Fitting an antibody to archaeal SRP19

How does a binder grip a few greasy side chains surrounded by charges? On the archaeal signal recognition particle 19 kDa protein (SRP19), this site sets leucine and isoleucines among lysines, arginines and glutamates. Covering nonpolar surface is favorable, but polar groups that lose their water need new partners.

Target sequence: MRITLYSEYFNEKNSRRLGRKINQKAAKNFTNEKLESILRDLKINFSTRKGAYPRTFYNESVIYDIESEIRKSSLIKIIERRLS

Starting antibody Fv: VH: EVQLQESGPSLVKPSQTLSLTCSVTGDSITSDSWSWIRKFPGNKLEYMGYISSSGNAAYHPSLKSRISITRDTSKNQHYLQLSSVTTEDTATYYCANLSDDYWGEGTLVTVSA VL: DIVLTQSPATLSVTPGDSVSLSCRASQSIMDILHWYQQKSHESPRLLIKYASTLESGIPSRFSGSGSGTDFTLSINSVETEDFGMYFCQQFFGFPRTFGGGTKLEIK

The predicted pose of the binder on its target:
């Protein structure tokens, strides 16, 4: 299935209302390089593009276009755990 | 209705390359990912790897030096190659789409002198 | 590789009995575990997704539970069509791995 992840999901400075989807402790460890490493370790294909997240579109963000057999909610939880 | 069918030789000699074809009907192989799984004598299942909708493959680490999964989108087929086979590679080989639970019927490949 | 250990290896029952099959993971895999059935001379068939979600078309006598490392497949009132092999599969990590299977057979 095709999944879209926004770097804002993992940004420690965003509230959950502004789109953060992982706990703040895990978000403190986030970098784009770490996310990409996690996806590569899982053998998940992805590509990146520059864009704006809908709720904070004036901030620069990385958009991850992902092909995953794991549903989006579960994949985000895996990423949170690996960042912790 | 999506259907998968494995085909290829049922007998392969040691040291040769095992080559199998998965023919897919009812869906395009570029719309999803497709996997190879094998079942050994004694009912043990092993996931071998997959090919993505974009044509990128990933392999079980224990097979990485001997395995290749490729495709021909014009024929709507994907392929398994396993080189340098031994009798331990004797198994029933399945192609599958694990996301939607489509499996081929499986094909028994025996590796014997 | 994440190892899945299934027990018992064989379970002999009479139709109408209720049974539970165990799958234990070598590390936490959250709920990212499927259960498959494979009857003789057939391909595997998905029963349960994400530890507890019944696949469309699967009888309601099948259910799954567990999270983390310990998972259970339950069959209420086994029917004659239920005999065969049962496998758990994880896809929390790559590669996907299967358990060794439980054979459900008639007593």
């Amino acid at each position: 299935m095709r999944i879209t992840l926004y770097s804002e999901y993992f940004n420690e400075k965003n509230s959950r209302r502004l789109g953060r989807k992982i706990n703040q402790k895990a978000a403190k460890n986030f970098t784009n390089e770490k996310l990409e490493s996690i996806l590569r370790d899982l053998k998940i294909n992805f590509s990146t593009r520059k864009g704006a997240y809908p709720r904070t579109f004036y901030n620069e963000s990385v958009i991850y276009d992902i092909e995953s057999e794991i549903r989006k909610s579960s994949l985000i939880k895996i990423i949170e755990r690996r960042l912790s | 209705e999506v259907q998968l069918q494995e085909s290829g030789p049922s007998l392969v000699k040691p040291s040769q390359t095992l080559s199998l074809t998965c023919s897919v009907t009812g869906d395009s192989i570029t719309s999803d990912s497709w996997s190879w799984i094998r079942k050994f004598p004694g009912n043990k299942l092993e996931y071998m790897g997959y090919i993505s909708s974009s044509g990128n493959a990933a392999y079980h680490p224990s097979l990485k030096s001997r395995i290749s999964i490729t495709r021909d989108t014009s024929k709507n087929q994907h392929y398994l190659q396993l080189s340098s086979v031994t009798t331990e590679d004797t198994a029933t080989y399945y192609c599958a789409n694990l996301s939607d639970d489509y499996w081929g019927e499986g094909t028994l490949v025996t590796v014997s002198a | 590789d994440i190892v899945l250990t299934q027990s018992p290896a064989t379970l002999s029952v009479t139709p109408g009995d209720s049974v539970s099959l165990s799958c234990r993971a070598s590390q936490s895999i959250m709920d990212i575990l499927h259960w498959y059935q494979q009857k003789s001379h057939e391909s595997p068939r998905l029963l349960i997704k994400y530890a507890s979600t019944l696949e469309s078309g699967i009888p309601s006598r099948f259910s799954g539970s567990g999270s983390g490392t310990d998972f259970t497949l339950s069959i209420n009132s086994v029917e004659t069509e239920d005999f065969g092999m049962y496998f758990c599969q994880q896809f929390f990590g790559f590669p996907r791995t299967f358990g060794g299977g439980t054979k459900l057979e008639i007593k």

Numbering is sequential along each chain and follows no antibody scheme. Binder residues are marked heavy or light; all others belong to the target. Structures and mutation effects alike come from computer predictions, not measurements.

The starting design is the first running best. Its light chain covers the target's Ile70 and the helix bearing Ile78, while its heavy chain meets the Lys43 loop and Glu67. Each step mutates the running best.

Problem 1. In the model, does light p.Phe94Trp tighten or loosen the complex?

Solution. Neither; the modelled complex is about as tight. Both rings at this CDR-L3 position rest against the target's Leu42 and Lys43, and the larger finds no new partner. Phenylalanine stays.

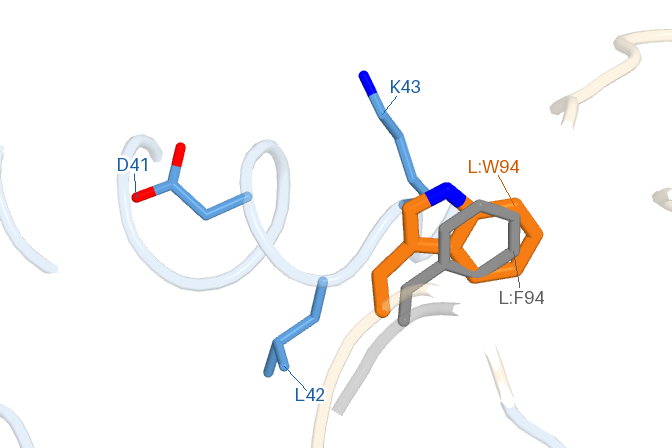
Light p.Phe94Trp beside Asp41, Leu42 and Lys43, with the old side chain gray, the new orange and the target blue. Throughout, dashed lines are the polar contacts of just the one model drawn; the text counts only contacts that most of the models share.

Problem 2. True or false: light p.Phe91Leu is predicted to cost some binding.

Solution. False; predicted binding improves, giving a new running best. In CDR-L3, phenylalanine lies against the target's Ile70, whereas leucine touches Glu69 as well. The hydrogen bond to Glu69 passes from heavy Ser33 to heavy Ser35. A smaller, more flexible hydrophobic group may let this region settle better.

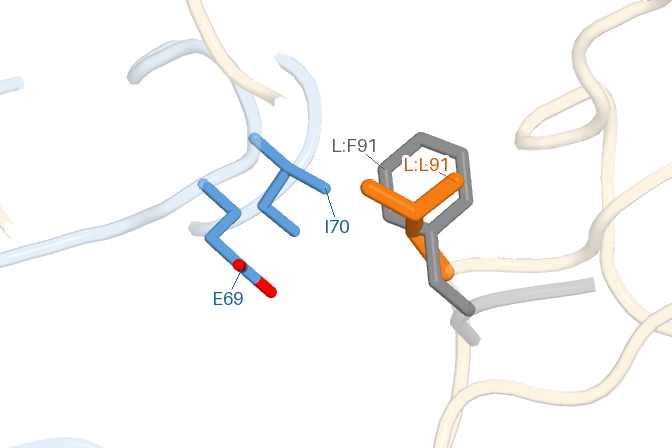
Light p.Phe91Leu with the target's Glu69 and Ile70.

Problem 3. Pick the word for the predicted binding of light p.Ile32Tyr: stronger or weaker?

Solution. Much weaker. This CDR-L1 isoleucine sits against Ser74 and Ile78 on the target helix. With tyrosine, the model cannot place the antibody reliably, perhaps because the long ring does not fit. Isoleucine stays.

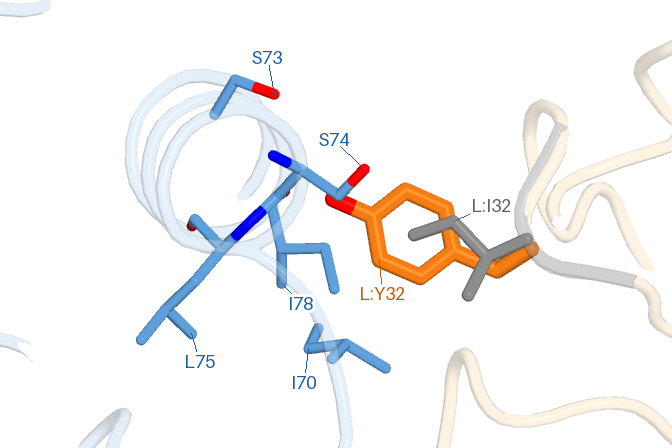
Light p.Ile32Tyr, laid onto the earlier pose, near the target's Ile70, Ser74 and Ile78.

Problem 4. Were the binder to carry heavy p.Ser52Ala, how would it fare against the running best?

Solution. Likely on par. Either side chain in CDR-H2 leans on the target's Asn45, so the hydroxyl seems dispensable. Heavy Ser35 loses its bond to Glu69 at no evident cost. The mutation is not kept.

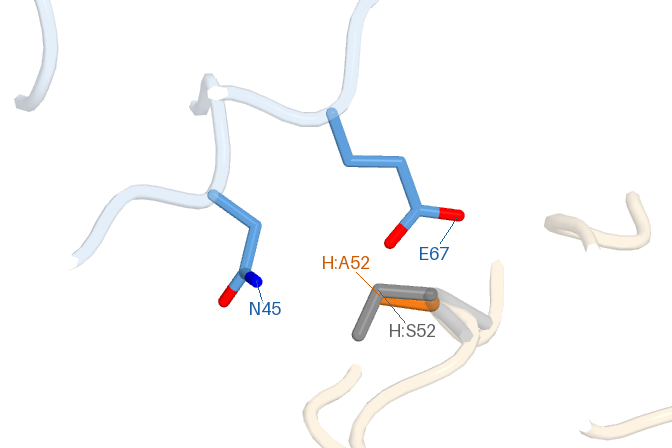
Heavy p.Ser52Ala with the target's Asn45 and Glu67.

Problem 5. Does heavy p.Tyr50Thr + heavy p.Ser54Gly + light p.Ile32Leu + light p.Tyr50Phe tighten or loosen the modelled complex?

Solution. It loosens it greatly in the model, leaving no dependable pose, and is dropped. Three hydrogen-bonding hydroxyls are removed or displaced: heavy Tyr50's to the Lys43 backbone, heavy Ser54's to Asn45, and light Tyr50's to the Arg71 backbone. Leucine also reshapes the side chain facing Ser74 and Ile78. No single mutation can be blamed.

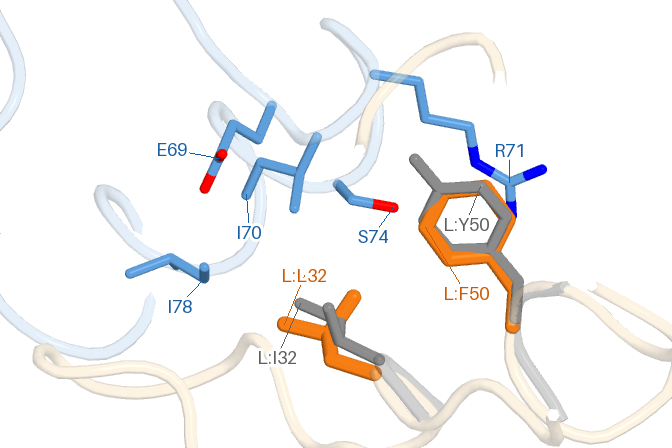
Light p.Tyr50Phe and light p.Ile32Leu, laid onto the earlier pose, near the target's Arg71, Ser74 and Ile78.

Problem 6. True or false: with light Leu91 present, light p.Phe94Trp is predicted to cost some binding.

Solution. False; it gains predicted binding and joins the running best. The ring still covers the target's Leu42 and Lys43. Heavy Tyr50 replaces heavy Ser54 in bonding to Asn45, and heavy Ser35 releases Glu69. The contacts do not clearly explain the gain, but comparison with step 1 suggests that tryptophan's value depends on light position 91.

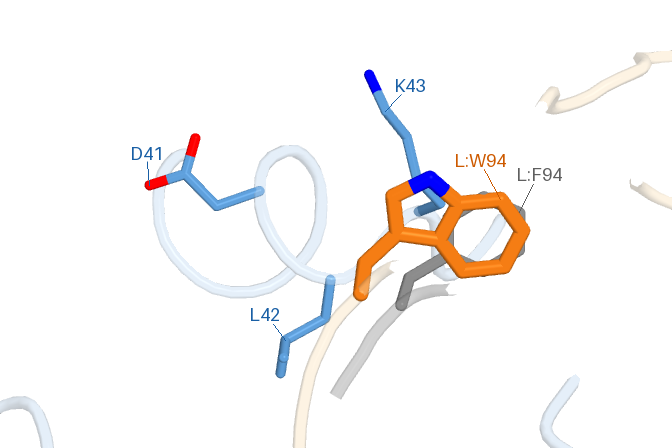
Light p.Phe94Trp with the target's Asp41, Leu42 and Lys43.

Problem 7. Is predicted binding stronger or weaker with light p.Arg96Tyr?

Solution. Neither; about equal. A CDR-L3 salt bridge to the target's Glu69 gives way to tyrosine packing, while heavy Ser33 regains its hydrogen bond to that glutamate. These may offset the lost charge pair. Arginine stays.

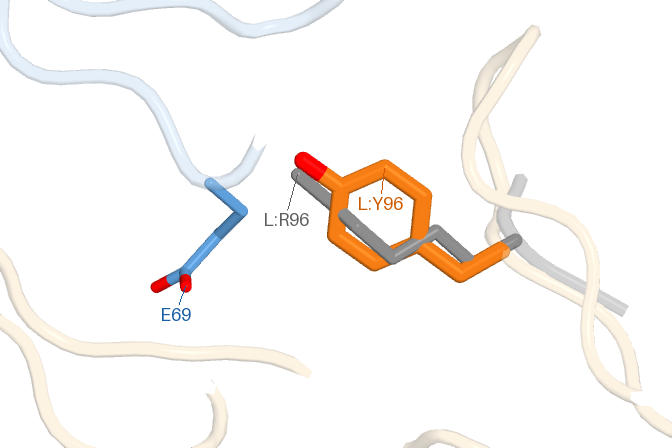
Light p.Arg96Tyr with the target's Glu69.

Problem 8. How would a binder carrying light p.Ser28Arg fare against the running best?

Solution. Likely about the same. The CDR-L1 serine hydrogen-bonds to the target's Arg81; arginine instead brings a like charge near it. Water may screen the repulsion. The mutation is not kept.

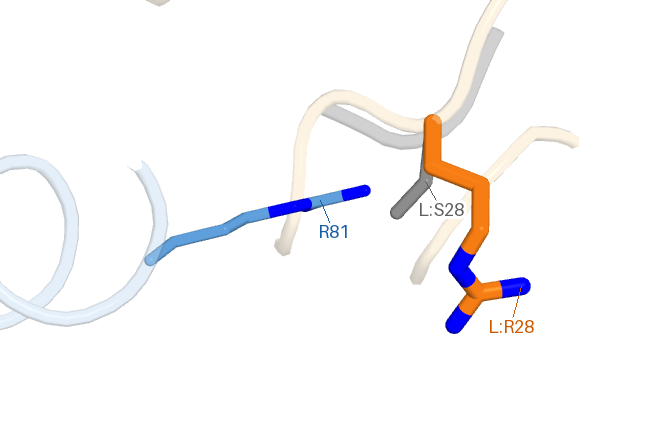
Light p.Ser28Arg with the target's Arg81.

Problem 9. In the model, does heavy p.Asp32Arg tighten or loosen the complex?

Solution. It tightens the modelled complex and is carried forward. The CDR-H1 aspartate holds a negative charge close to the target's Glu67. Arginine only grazes Glu67, so the gain probably reflects relieved repulsion and a friendlier local charge, with no salt bridge needed.

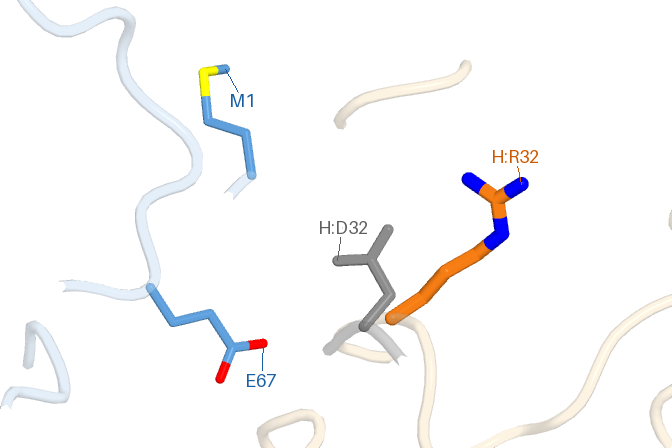
Heavy p.Asp32Arg with the target's Met1 and Glu67.

Problem 10. True or false: heavy p.Ser52Gly is predicted to cost some binding.

Solution. False; predicted binding is retained. Serine and glycine both merely brush the target's Asn45 and Glu67. Heavy Tyr50 and heavy Asn56 lose their hydrogen bonds to Asn45, which therefore seem to matter little. Serine stays.

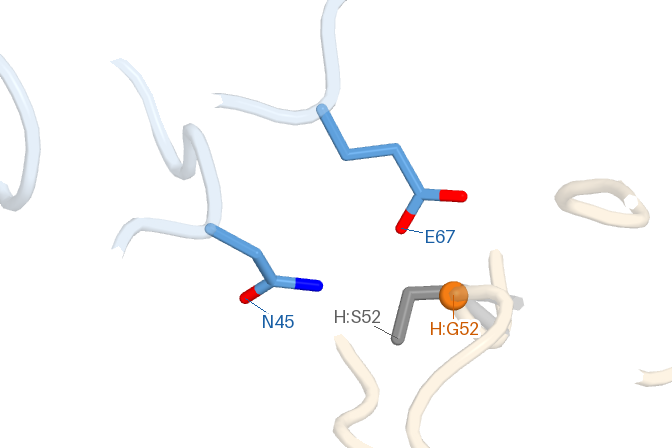
Heavy p.Ser52Gly with the target's Asn45 and Glu67.

Problem 11. Pick the word for the predicted binding of heavy p.Ser52Pro + heavy p.Ser54Gly + light p.Ile32Thr + light p.Tyr50Asn: stronger or weaker?

Solution. Far weaker, and the set is dropped. Light Thr32 hardly reaches the target's Ser74 and Ile78. Light Asn50 still touches Arg71 but lacks tyrosine's bond to its backbone. Heavy Pro52 rests on Asn45, heavy Gly54 remains marginal, and the Asn45 bonds vanish again. Since step 10 tolerates that last loss, the light mutations are plausible causes, though neither is isolated.

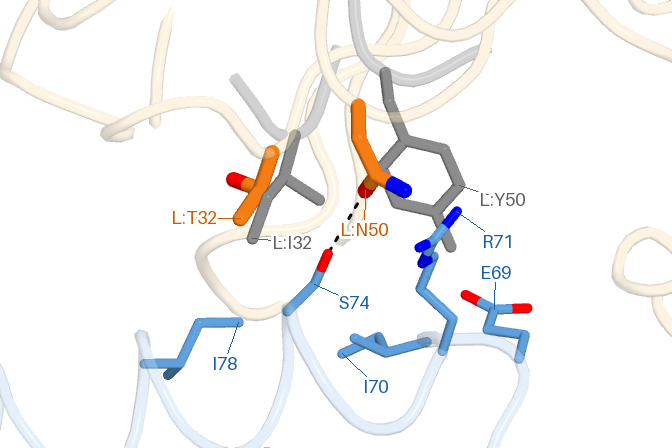
Light p.Tyr50Asn and light p.Ile32Thr near the target's Arg71, Ser74 and Ile78.

Problem 12. Were the binder to carry heavy p.Ser33Ala, how would it compare with the running best?

Solution. Likely level. This CDR-H1 serine now only skims the target's Glu67 and Glu69, and alanine skims Glu67 alone. With no hydrogen bond at stake, little changes. Serine stays.

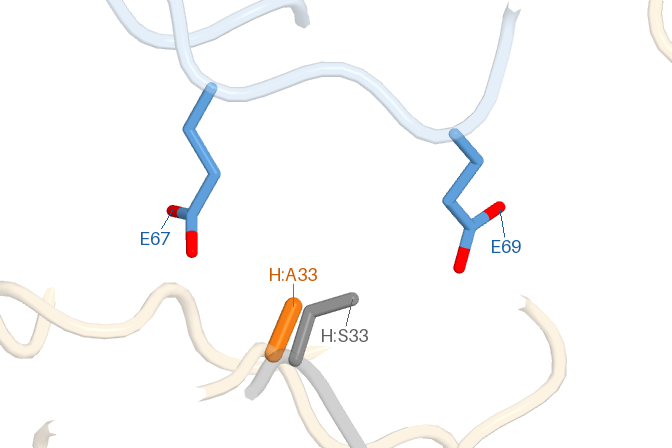
Heavy p.Ser33Ala with the target's Glu67 and Glu69.

Problem 13. Does heavy p.Ser54Arg tighten or loosen the modelled complex?

Solution. Neither; the prediction hardly moves. The CDR-H2 serine grazes the target's Glu67, and arginine also brushes Asn45 and Ser47 without forming a salt bridge. Heavy Tyr50 and heavy Asn56 again let go of Asn45. The mutation is not kept.

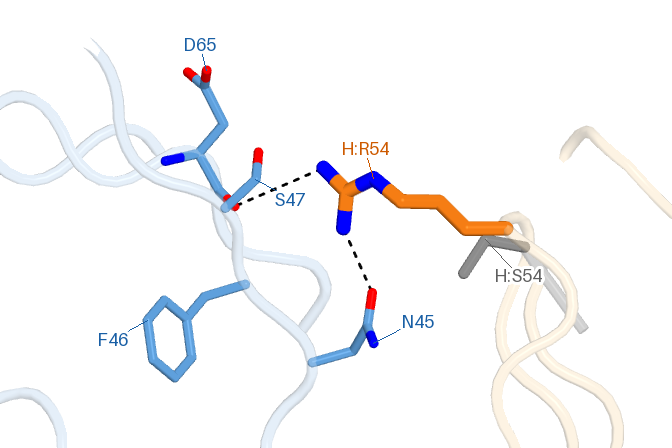
Heavy p.Ser54Arg near the target's Asn45, Ser47 and Asp65.

Problem 14. True or false: light p.Tyr50Arg is predicted to cost some binding.

Solution. True; predicted binding falls sharply, and no trustworthy pose emerges. The CDR-L2 tyrosine lies against the target's Arg71 and hydrogen-bonds to its backbone. Arginine gives up the ring and hydroxyl and may be repelled by Arg71. The shared loss of this tyrosine could also help explain steps 5 and 11. Tyrosine stays.

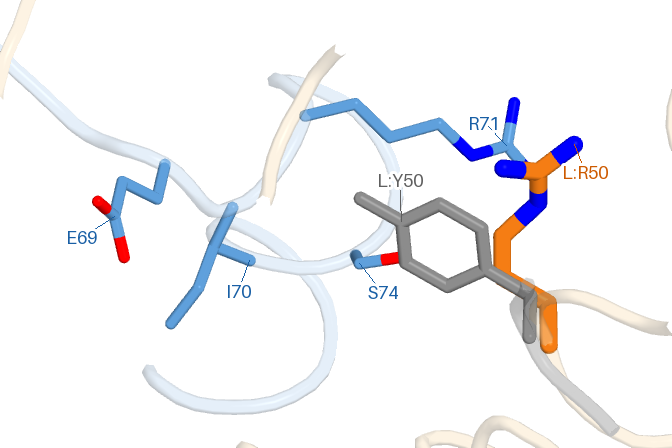
Light p.Tyr50Arg near the target's Ile70, Arg71 and Ser74.

Problem 15. Is predicted binding stronger or weaker with heavy p.Arg32Asn + light p.Met30Ser + light p.Leu91Ser + light p.Trp94Phe?

Solution. Much weaker, so none is kept. Light Met30 spans the target's Lys77, Ile78 and Arg81, whereas serine scarcely reaches Lys77. Light Ser91 only brushes Ile70 and Ile78, light Phe94 keeps Leu42 and Lys43, and heavy Asn32 has no stable partner. Heavy-chain hydrogen bonds shift from Asn45 toward Glu67, and light Asp31 gains a salt bridge to Lys77. These polar gains apparently cannot replace hydrophobic packing, though individual effects are unresolved.

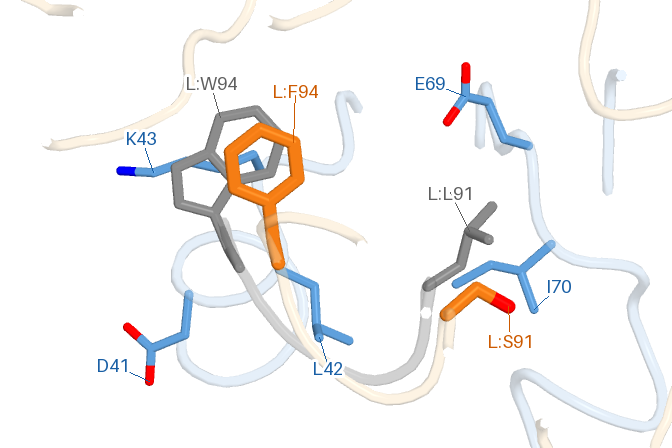
Light p.Trp94Phe and light p.Leu91Ser near the target's Leu42, Lys43 and Ile70.

Problem 16. How would a binder carrying light p.Ser28Thr fare against the running best?

Solution. Likely on par. Threonine trades the hydrogen bond to the target's Arg81 for simple packing. As in step 8, that bond looks optional. Serine stays.

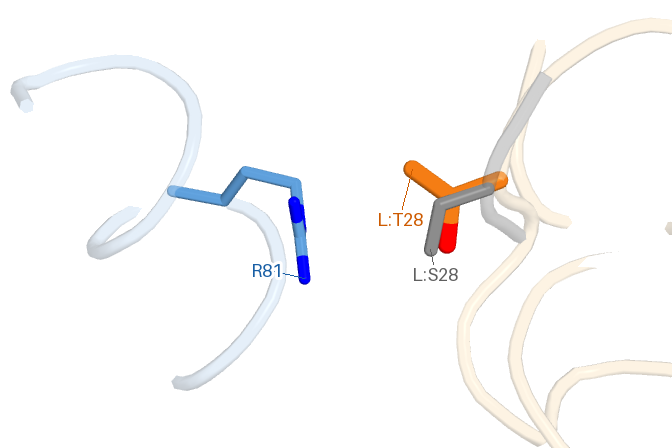
Light p.Ser28Thr with the target's Arg81.

Problem 17. In the model, does heavy p.Ser33Ala + heavy p.Tyr50Arg + light p.Gly93Thr + light p.Arg96Tyr tighten or loosen the complex?

Solution. It tightens the modelled complex, and all four are kept. Where glycine only grazes the target's Leu42, light Thr93 hydrogen-bonds to Arg82. Heavy Arg50 preserves the bond to the Lys43 backbone but not to Asn45. Light Tyr96 replaces the Glu69 salt bridge with packing, and heavy Ala33 remains peripheral. Heavy Ser99 now bonds to Glu69, and light Ile32 also reaches Ile70. Heavy Ala33 and light Tyr96 are each neutral in earlier steps, but the credit here belongs to the combination.

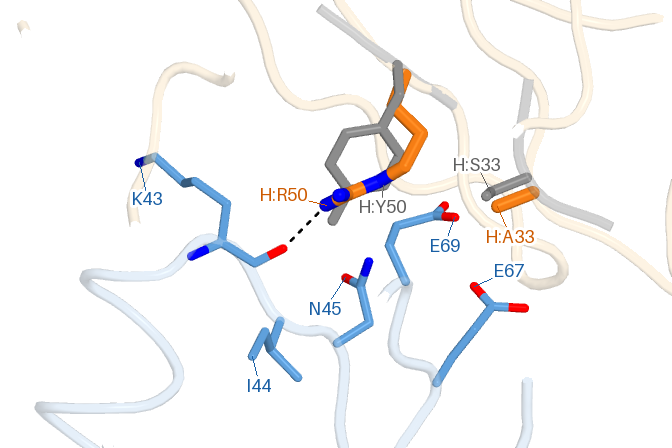
Heavy p.Tyr50Arg and heavy p.Ser33Ala near the target's Lys43, Asn45, Glu67 and Glu69.

This design is the best overall, with a confidently modelled interface and far better predicted binding than the start. It carries heavy p.Asp32Arg + heavy p.Ser33Ala + heavy p.Tyr50Arg + light p.Phe91Leu + light p.Gly93Thr + light p.Phe94Trp + light p.Arg96Tyr.

Final sequence: VH: EVQLQESGPSLVKPSQTLSLTCSVTGDSITSRAWSWIRKFPGNKLEYMGRISSSGNAAYHPSLKSRISITRDTSKNQHYLQLSSVTTEDTATYYCANLSDDYWGEGTLVTVSA VL: DIVLTQSPATLSVTPGDSVSLSCRASQSIMDILHWYQQKSHESPRLLIKYASTLESGIPSRFSGSGSGTDFTLSINSVETEDFGMYFCQQLFTWPYTFGGGTKLEIK

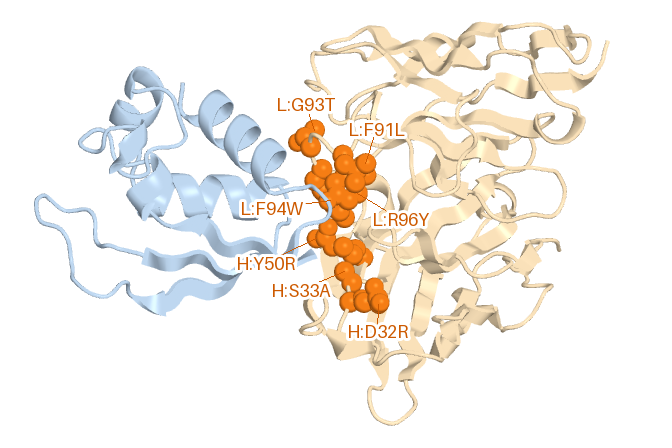
The final complex, with the target pale blue, the binder pale orange and side chains that differ from the start as orange spheres.

What does this target want? The predictions favor fitted hydrophobic cover from the light chain: light Met30, Ile32, Leu91 and Phe92 over the target's Ile70 and Ile78, and, alongside light Leu91, light Trp94 over Leu42 and Lys43. They favor tyrosine at light 50 against Arg71, which also pairs with light Asp31.

Around that core, the best model has heavy Arg50 bonding to the Lys43 backbone, heavy Ser53 to Glu67, heavy Ser99 to Glu69 and light Thr93 to Arg82, although none is tested alone. Light 28 and heavy 33, 52 and 54 tolerate the single mutations tried. The predictions disfavor an acid at heavy 32 beside Glu67, a bulky ring at light 32, arginine at light 50, and combinations that shrink the hydrophobic core to small polar side chains.